Engineer: What surface does this antibody Fv cover on its target, a bacterial acyl carrier protein?

Analyst: It covers a helical face and the loop that follows, where hydrophobic side chains lie beside several acidic ones. All structures and outcomes here are computed, with no measured affinities behind them.

Engineer: The target sequence is MQEKLLDIINSIKRNKFEDQFLELKPEQQLREDLNFDSFDLAELTVKIEEEFGVDIFEDGLVNSVHEIYAKL

The starting Fv, numbered sequentially along each chain, is VH: QVQLVQSGAEVKKPGASVKVSCKASGYILKSYSIHWVRQAPGQGLEWIGKIKRGDSETHFNQKFEDRATLTVDRSTSTVYMELSSLRSEDTAVYYCAKNRILSLDYWGQGTTVTVSS VL: DIQMTQSPSSLSASVGDRVTITCRTSGNIKEALAWYQQKPGKAPKLLIYNAIVLQDAVPSRFSGSGSGTDYTLTISSLQPEDFATYYCQHQTRYSLTFGGGTKVEIK

Co-folded model of the target and the binder:
């Protein structure tokens, strides 16, 4: 689960030619710390849906890695 | 392909209740919300409420919370919207719609509810 | 609850025109905004989500932009089939709000 989320996030970072992470920290913010914009968040949600079968935004905006884990 | 099919048109008198069904089919996540939205003749879209299929959690527009009830039958993938104490201004087309990424990506065909004396 | 104010309430334009519709919100919605098209007698159809992301099968002449409290739907070259009413939408866990709608007439 954590490895698959890391792979998804790093796949988005690679497509943007940005540095990848060795690990994710629960407090990291999707916009401020991961540098995700609205396109990135849409891609993230689609990839999480494909991998885990959930819509992480089902209950509203999600802003941190911890909040993603809570939806998985 | 996700599809939402609603029950047929209803004609009601003031003071009655109406119960509209919305059956979901196709690829369906275990936990998703169905929203109910209505549209009076010549008017805009008005949100009634939502129900989360997984745990039946509900939220309502304050305007309707005293009169609206949302339920789910998970075995048939069917959501029900019941509106009580009907008035003529409740005459509208009622839609169910599936939530995805803070938007409504699939909509039912609509159910016309007419309230007249 | 976030208030959604669409403008204009209606407009007329010719085929080929660039059309701009705005949605202003009473508070920062962090690009959590969707746009819908509705033709008479039909259910609304999702065009754009996350303010800027085009829904599948929606023509590329539709685009979204904006941030904070100001959002825009643009039709770059209006087609006859674009005659419709357009709605913006925002939601939280607890509520969902539509704008008042913008009727686009082709002429």
């Amino acid at each position: 689960m954590q490895e698959k989320l890391l792979d998804i996030i790093n796949s988005i970072k690679r497509n943007k030619f940005e540095d990848q992470f060795l690990e994710l920290k629960p407090e990291q913010q999707l916009r401020e710390d991961l540098n995700f914009d609205s396109f990135d968040l849409a891609e993230l949600t689609v990839k999480i849906e494909e991998e885990f079968g959930v819509d992480i935004f089902e209950d509203g905006l999600v802003n941190s890695v911890h909040e993603i884990y809570a939806k998985l | 392909q996700v599809q939402l099919v609603q029950s047929g048109a209803e004609v009601k008198k003031p003071g009655a209740s109406v119960k509209v069904s919305c059956k979901a089919s196709g690829y369906i996540l275990k936990s998703y919300s169905i929203h109910w939205v209505r549209q009076a003749p010549g008017q805009g879209l008005e949100w009634i409420g939502k129900i989360k299929r997984g745990d039946s959690e509900t939220h309502f527009n304050q305007k309707f919370e005293d009169r609206a009830t949302l339920t789910v039958d998970r075995s048939t993938s069917t959501v029900y919207m019941e509106l009580s104490s009907l008035r003529s201004e409740d005459t509208a087309v009622y839609y169910c719609a599936k939530n995805r990424i803070l938007s409504l990506d699939y909509w039912g065909q609509g159910t016309t509810v007419t309230v007249s004396s | 609850d976030i208030q959604m104010t669409q403008s204009p309430s209606s407009l007329s334009a010719s085929v080929g025109d660039r059309v701009t519709i705005t949605c202003r919100t009473s508070g920062n919605i962090k690009e959590a905004l969707a746009w819908y098209q509705q033709k008479p007698g039909k259910a609304p159809k999702l065009l754009i989500y996350n303010a800027i992301v085009l829904q599948d099968a929606v023509p590329s002449r539709f685009s979204g932009s904006g941030s904070g409290t100001d959002y825009t739907l643009t039709i770059s070259s209006l087609q006859p089939e674009d005659f419709a009413t357009y709605y913006c939408q925002h939601q939280t866990r607890y509520s969902l709000t539509f704008g008042g709608g913008t009727k686009v007439e082709i002429k």

Is the interaction likely to be reinforced by heavy K52->H?

Analyst: No, it is likely undermined. In CDR-H2, the lysine forms a salt bridge with target D59, whereas histidine only rests against target E58. Light R93 picks up a bridge to D59, but apparently cannot make up for the lost lysine.

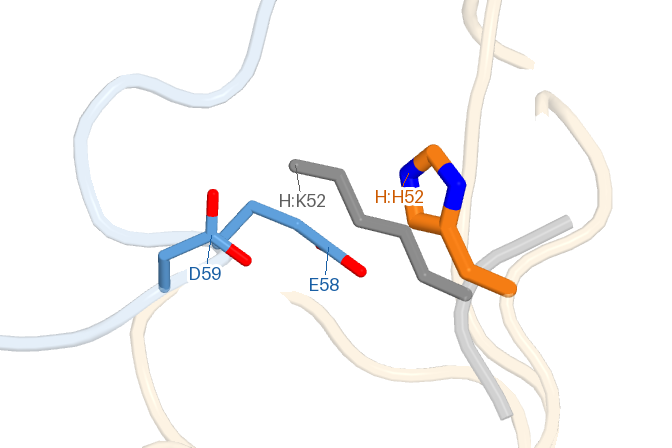
Heavy K52->H beside target E58 and D59, with the old side chain gray, the new one orange and target residues blue. Dashes in these pictures mark polar contacts in a single prediction; the description keeps to bonds found in a majority of the models.

Engineer: How should the heavy S33->D mutant rank against the best design so far, still the starting one?

Analyst: Far below it in predicted binding. This CDR-H1 serine hydrogen-bonds to target E58. Aspartate loses that bonding and brings a negative charge near target E58 and D59, so repulsion is the likely cause. Heavy N99 also lets go of E58, although heavy K52 gains a salt bridge to it.

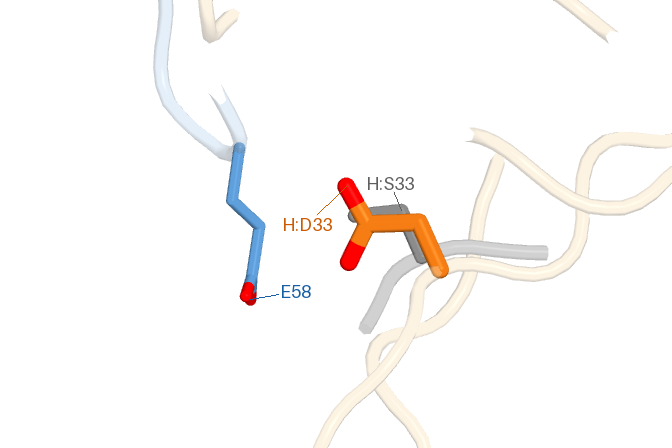
Heavy S33->D beside target E58.

Engineer: How does heavy I101->M alter recognition of the target?

Analyst: Predicted recognition improves, and the substitution is carried forward. In CDR-H3, isoleucine lies against target T45 and F57, with a backbone hydrogen bond to target D55. Methionine keeps all that and also reaches target L41 and A42. Its longer, flexible chain probably fills this hydrophobic patch better.

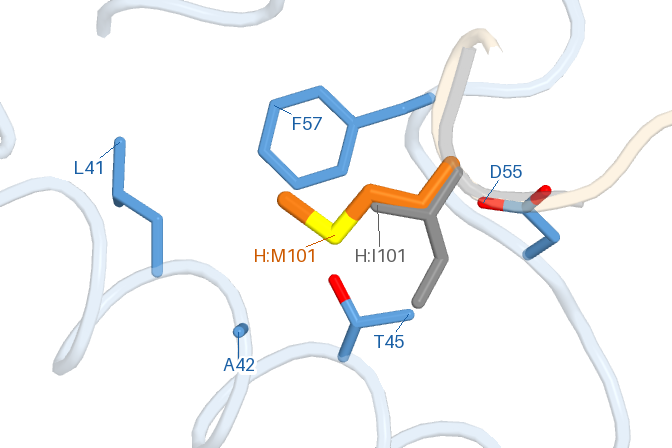
Heavy I101->M among target L41, A42, T45, D55 and F57.

Engineer: Does light R93->E make this a weaker binder?

Analyst: No, predicted binding is about the same, and arginine stays. Both side chains lean on target D59 from CDR-L3. Glutamate puts like charges together, but the arginine has no salt bridge there in the best design so far, which may explain the tolerance.

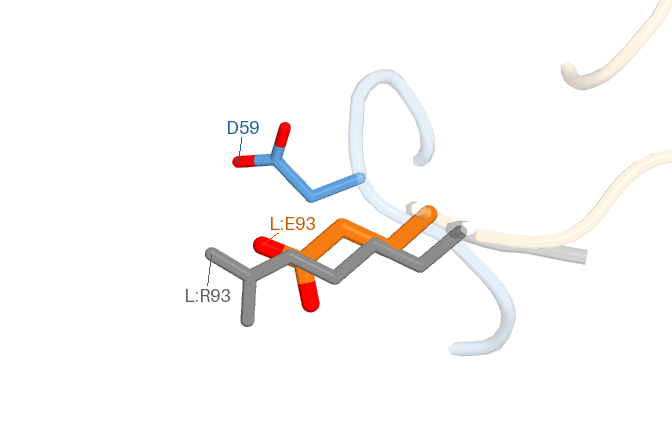
Light R93->E beside target D59.

Engineer: Is light I52->Q deleterious to binding?

Analyst: No, it is predicted to be neutral and is not kept. Glutamine sits against target S38 and F39 just as isoleucine does, suggesting that this CDR-L2 position does not require a hydrophobic side chain.

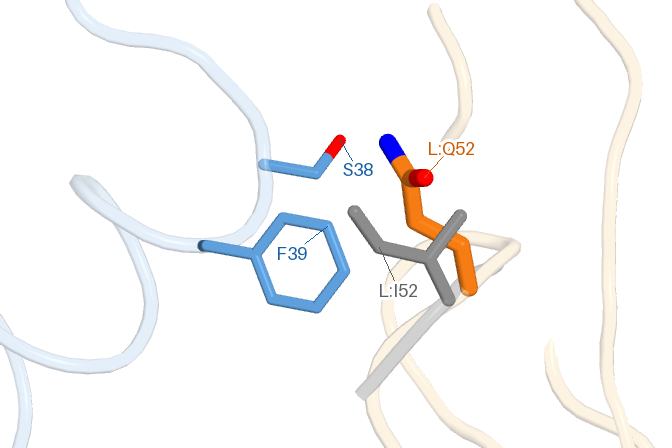
Light I52->Q beside target S38 and F39.

Engineer: What's the binding verdict on light Y49->L?

Analyst: Unfavorable, with weaker binding expected. This framework tyrosine presses against target A42, which leucine only grazes. The larger ring probably spans a gap that leucine leaves open.

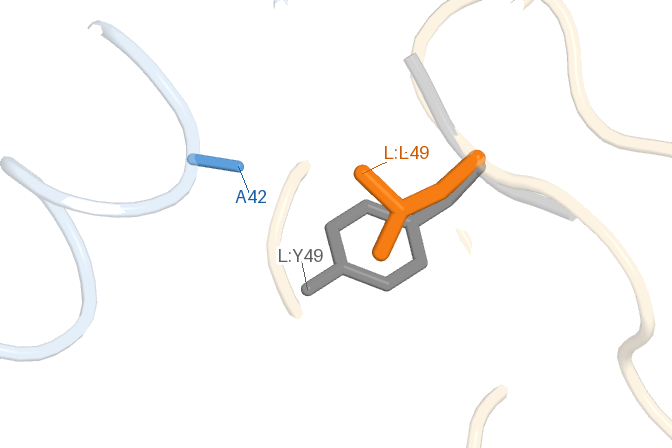
Light Y49->L beside target A42.

Engineer: Is heavy K50->G likely to reinforce the interaction?

Analyst: No, it likely undermines it severely. The CDR-H2 lysine only brushes target E58, and glycine makes no lasting contact, so direct contacts hardly explain the size of the loss. The lysine may supply positive charge near the acidic loop or support neighboring binder residues.

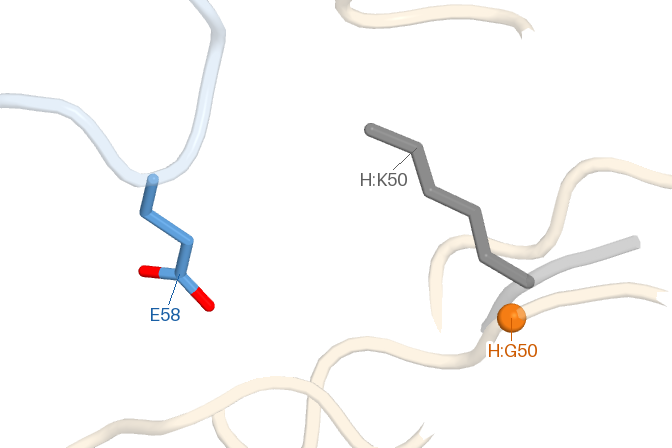
Heavy K50->G near target E58.

Engineer: Where does heavy S33->N rank against the best design so far?

Analyst: About level in predicted binding, so serine stays. Asparagine preserves the hydrogen bonding to target E58 and adds packing and a bond to its backbone, without evident benefit. Since it resembles aspartate in size, the aspartate penalty probably comes from charge.

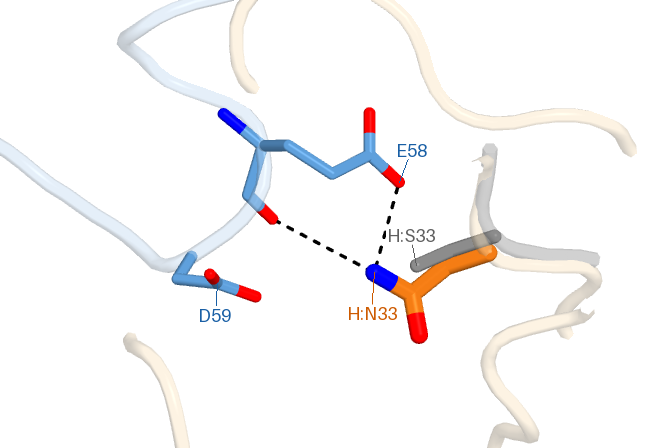
Heavy S33->N beside target E58 and D59.

Engineer: What does heavy K50->R/heavy R100->H do to recognition?

Analyst: Predicted recognition worsens sharply. Heavy R50 gains a salt bridge to target D59, but in CDR-H3, histidine replaces the salt bridge to target E49 with a hydrogen bond and packing. Heavy L29 also loses target V54. Giving up the E49 charge pair is a plausible cause, though neither substitution is tested alone.

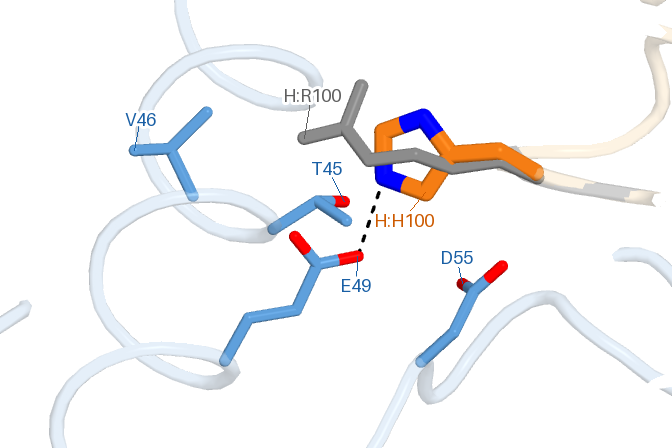
Heavy R100->H near target T45, V46, E49 and D55.

Engineer: Does heavy Y32->L/light I52->V weaken the binder?

Analyst: No, it is predicted to be stronger, and both substitutions are carried forward. Heavy position 32 only skims target E58 before and after, while light V52 keeps target F39 and releases S38. Elsewhere in CDR-H1, heavy K30 gains a backbone hydrogen bond with target G53. Heavy S31 bonds to the backbone of target D55 and touches target V54, which heavy L29 leaves. The loop may be better seated, but neither substitution can take the credit alone.

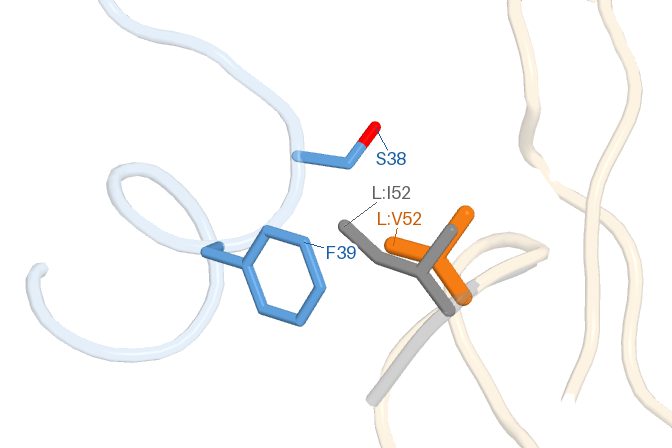
Light I52->V beside target S38 and F39.

Engineer: Is heavy R100->K/heavy L102->A deleterious?

Analyst: Yes, it is predicted to be strongly deleterious. Beforehand, heavy R100 pairs with target E49, and heavy L102 nestles against target F57, G60 and L61. The mutant cannot be placed reliably on the target, so its contacts are unknown. Lysine keeps the charge with less reach and alanine removes hydrophobic bulk; either could matter.

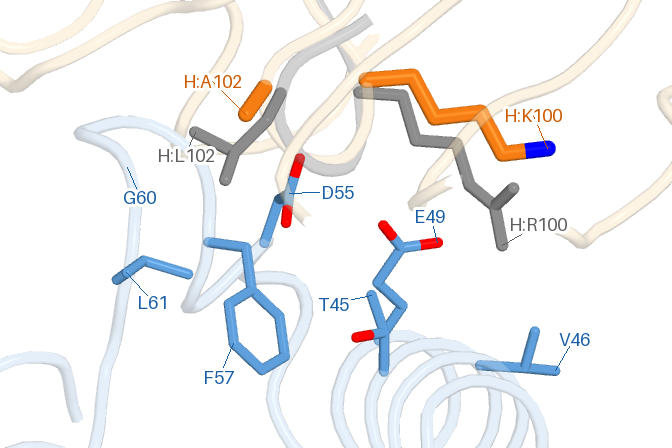
Heavy R100->K/heavy L102->A with target T45, V46, E49, D55, F57, G60 and L61.

Engineer: What's the verdict on light N50->R?

Analyst: Unfavorable, as modelled binding weakens. The CDR-L2 asparagine touches target S38 and hydrogen-bonds to its backbone. Arginine gives up both and brings a positive charge near target R31, which probably repels it.

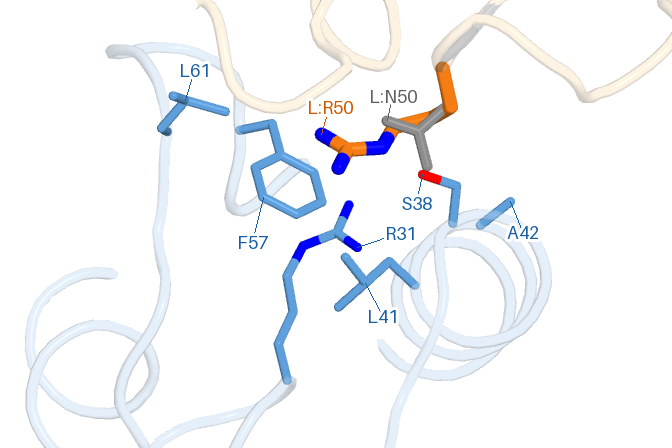
Light N50->R near target R31, S38, L41, A42, F57 and L61.

Engineer: Would heavy L29->F/heavy L102->Q reinforce the interaction?

Analyst: No, it is predicted to be badly undermined. In CDR-H1, phenylalanine keeps target E49 but loses G53. Heavy Q102 retains target G60 but loses F57 and L61, and heavy S31 loses packing against target V54 and D55. A polar amide probably suits the F57 and L61 patch poorly, although the two substitutions cannot be separated.

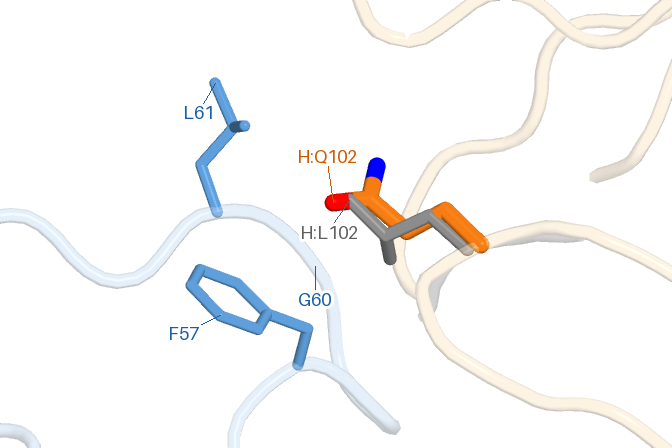
Heavy L102->Q beside target F57, G60 and L61.

Engineer: How does heavy M101->W rank against the best design so far?

Analyst: Far below it in computed binding. Tryptophan keeps target T45 and the backbone bond to D55, but trades target L41, A42 and F57 for V46. Heavy K30 also loses its bond to target G53. The rigid ring seems too bulky for the space that methionine occupies.

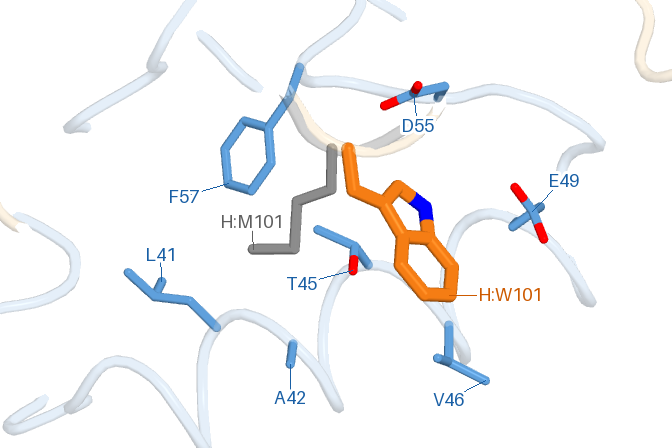
Heavy M101->W among target L41, A42, T45, V46, E49, D55 and F57.

Engineer: How does light N50->Q change recognition?

Analyst: Predicted recognition improves, and the substitution is kept. Glutamine still touches target S38 but loses the hydrogen bond to its backbone, and light E31 loses its salt bridge to target R31. These contacts do not explain the gain.

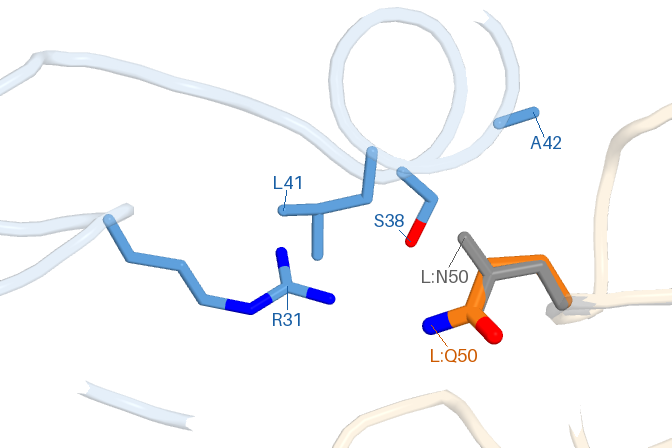
Light N50->Q near target R31, S38, L41 and A42.

Engineer: Which design is best overall?

Analyst: The one carrying heavy Y32->L/heavy I101->M/light I52->V/light N50->Q. It is predicted to bind far better than the start, with a confidently modelled interface.

Its sequence is VH: QVQLVQSGAEVKKPGASVKVSCKASGYILKSLSIHWVRQAPGQGLEWIGKIKRGDSETHFNQKFEDRATLTVDRSTSTVYMELSSLRSEDTAVYYCAKNRMLSLDYWGQGTTVTVSS VL: DIQMTQSPSSLSASVGDRVTITCRTSGNIKEALAWYQQKPGKAPKLLIYQAVVLQDAVPSRFSGSGSGTDYTLTISSLQPEDFATYYCQHQTRYSLTFGGGTKVEIK

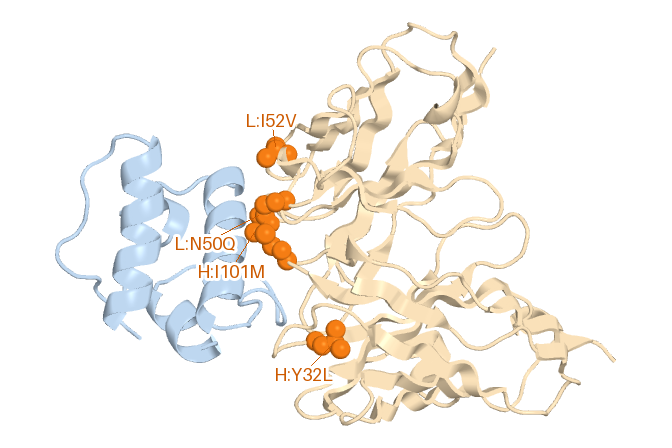
The whole final complex, with the target pale blue, the binder pale orange and side chains that differ from the start as orange spheres.

Engineer: What does this target want from a binder?

Analyst: The predictions favor hydrophobic contacts flanked by positive charge. Flexible methionine at heavy 101 covers target L41, A42, T45 and F57, while light Y49 reaches A42. Around the target's acidic residues, they favor lysines at heavy 50 and 52, and serine or asparagine at heavy 33 to hydrogen-bond with E58. Leucine at heavy 102, against target F57 and L61, and arginine at heavy 100, against target E49, also look worth keeping, though that evidence comes from paired substitutions. Light 50 does best with neutral glutamine, while light 52 and 93 appear tolerant.

They argue against negative charge at heavy 33, positive charge at light 50 near target R31, a bulky ring at heavy 101, and trimming heavy K50 or light Y49.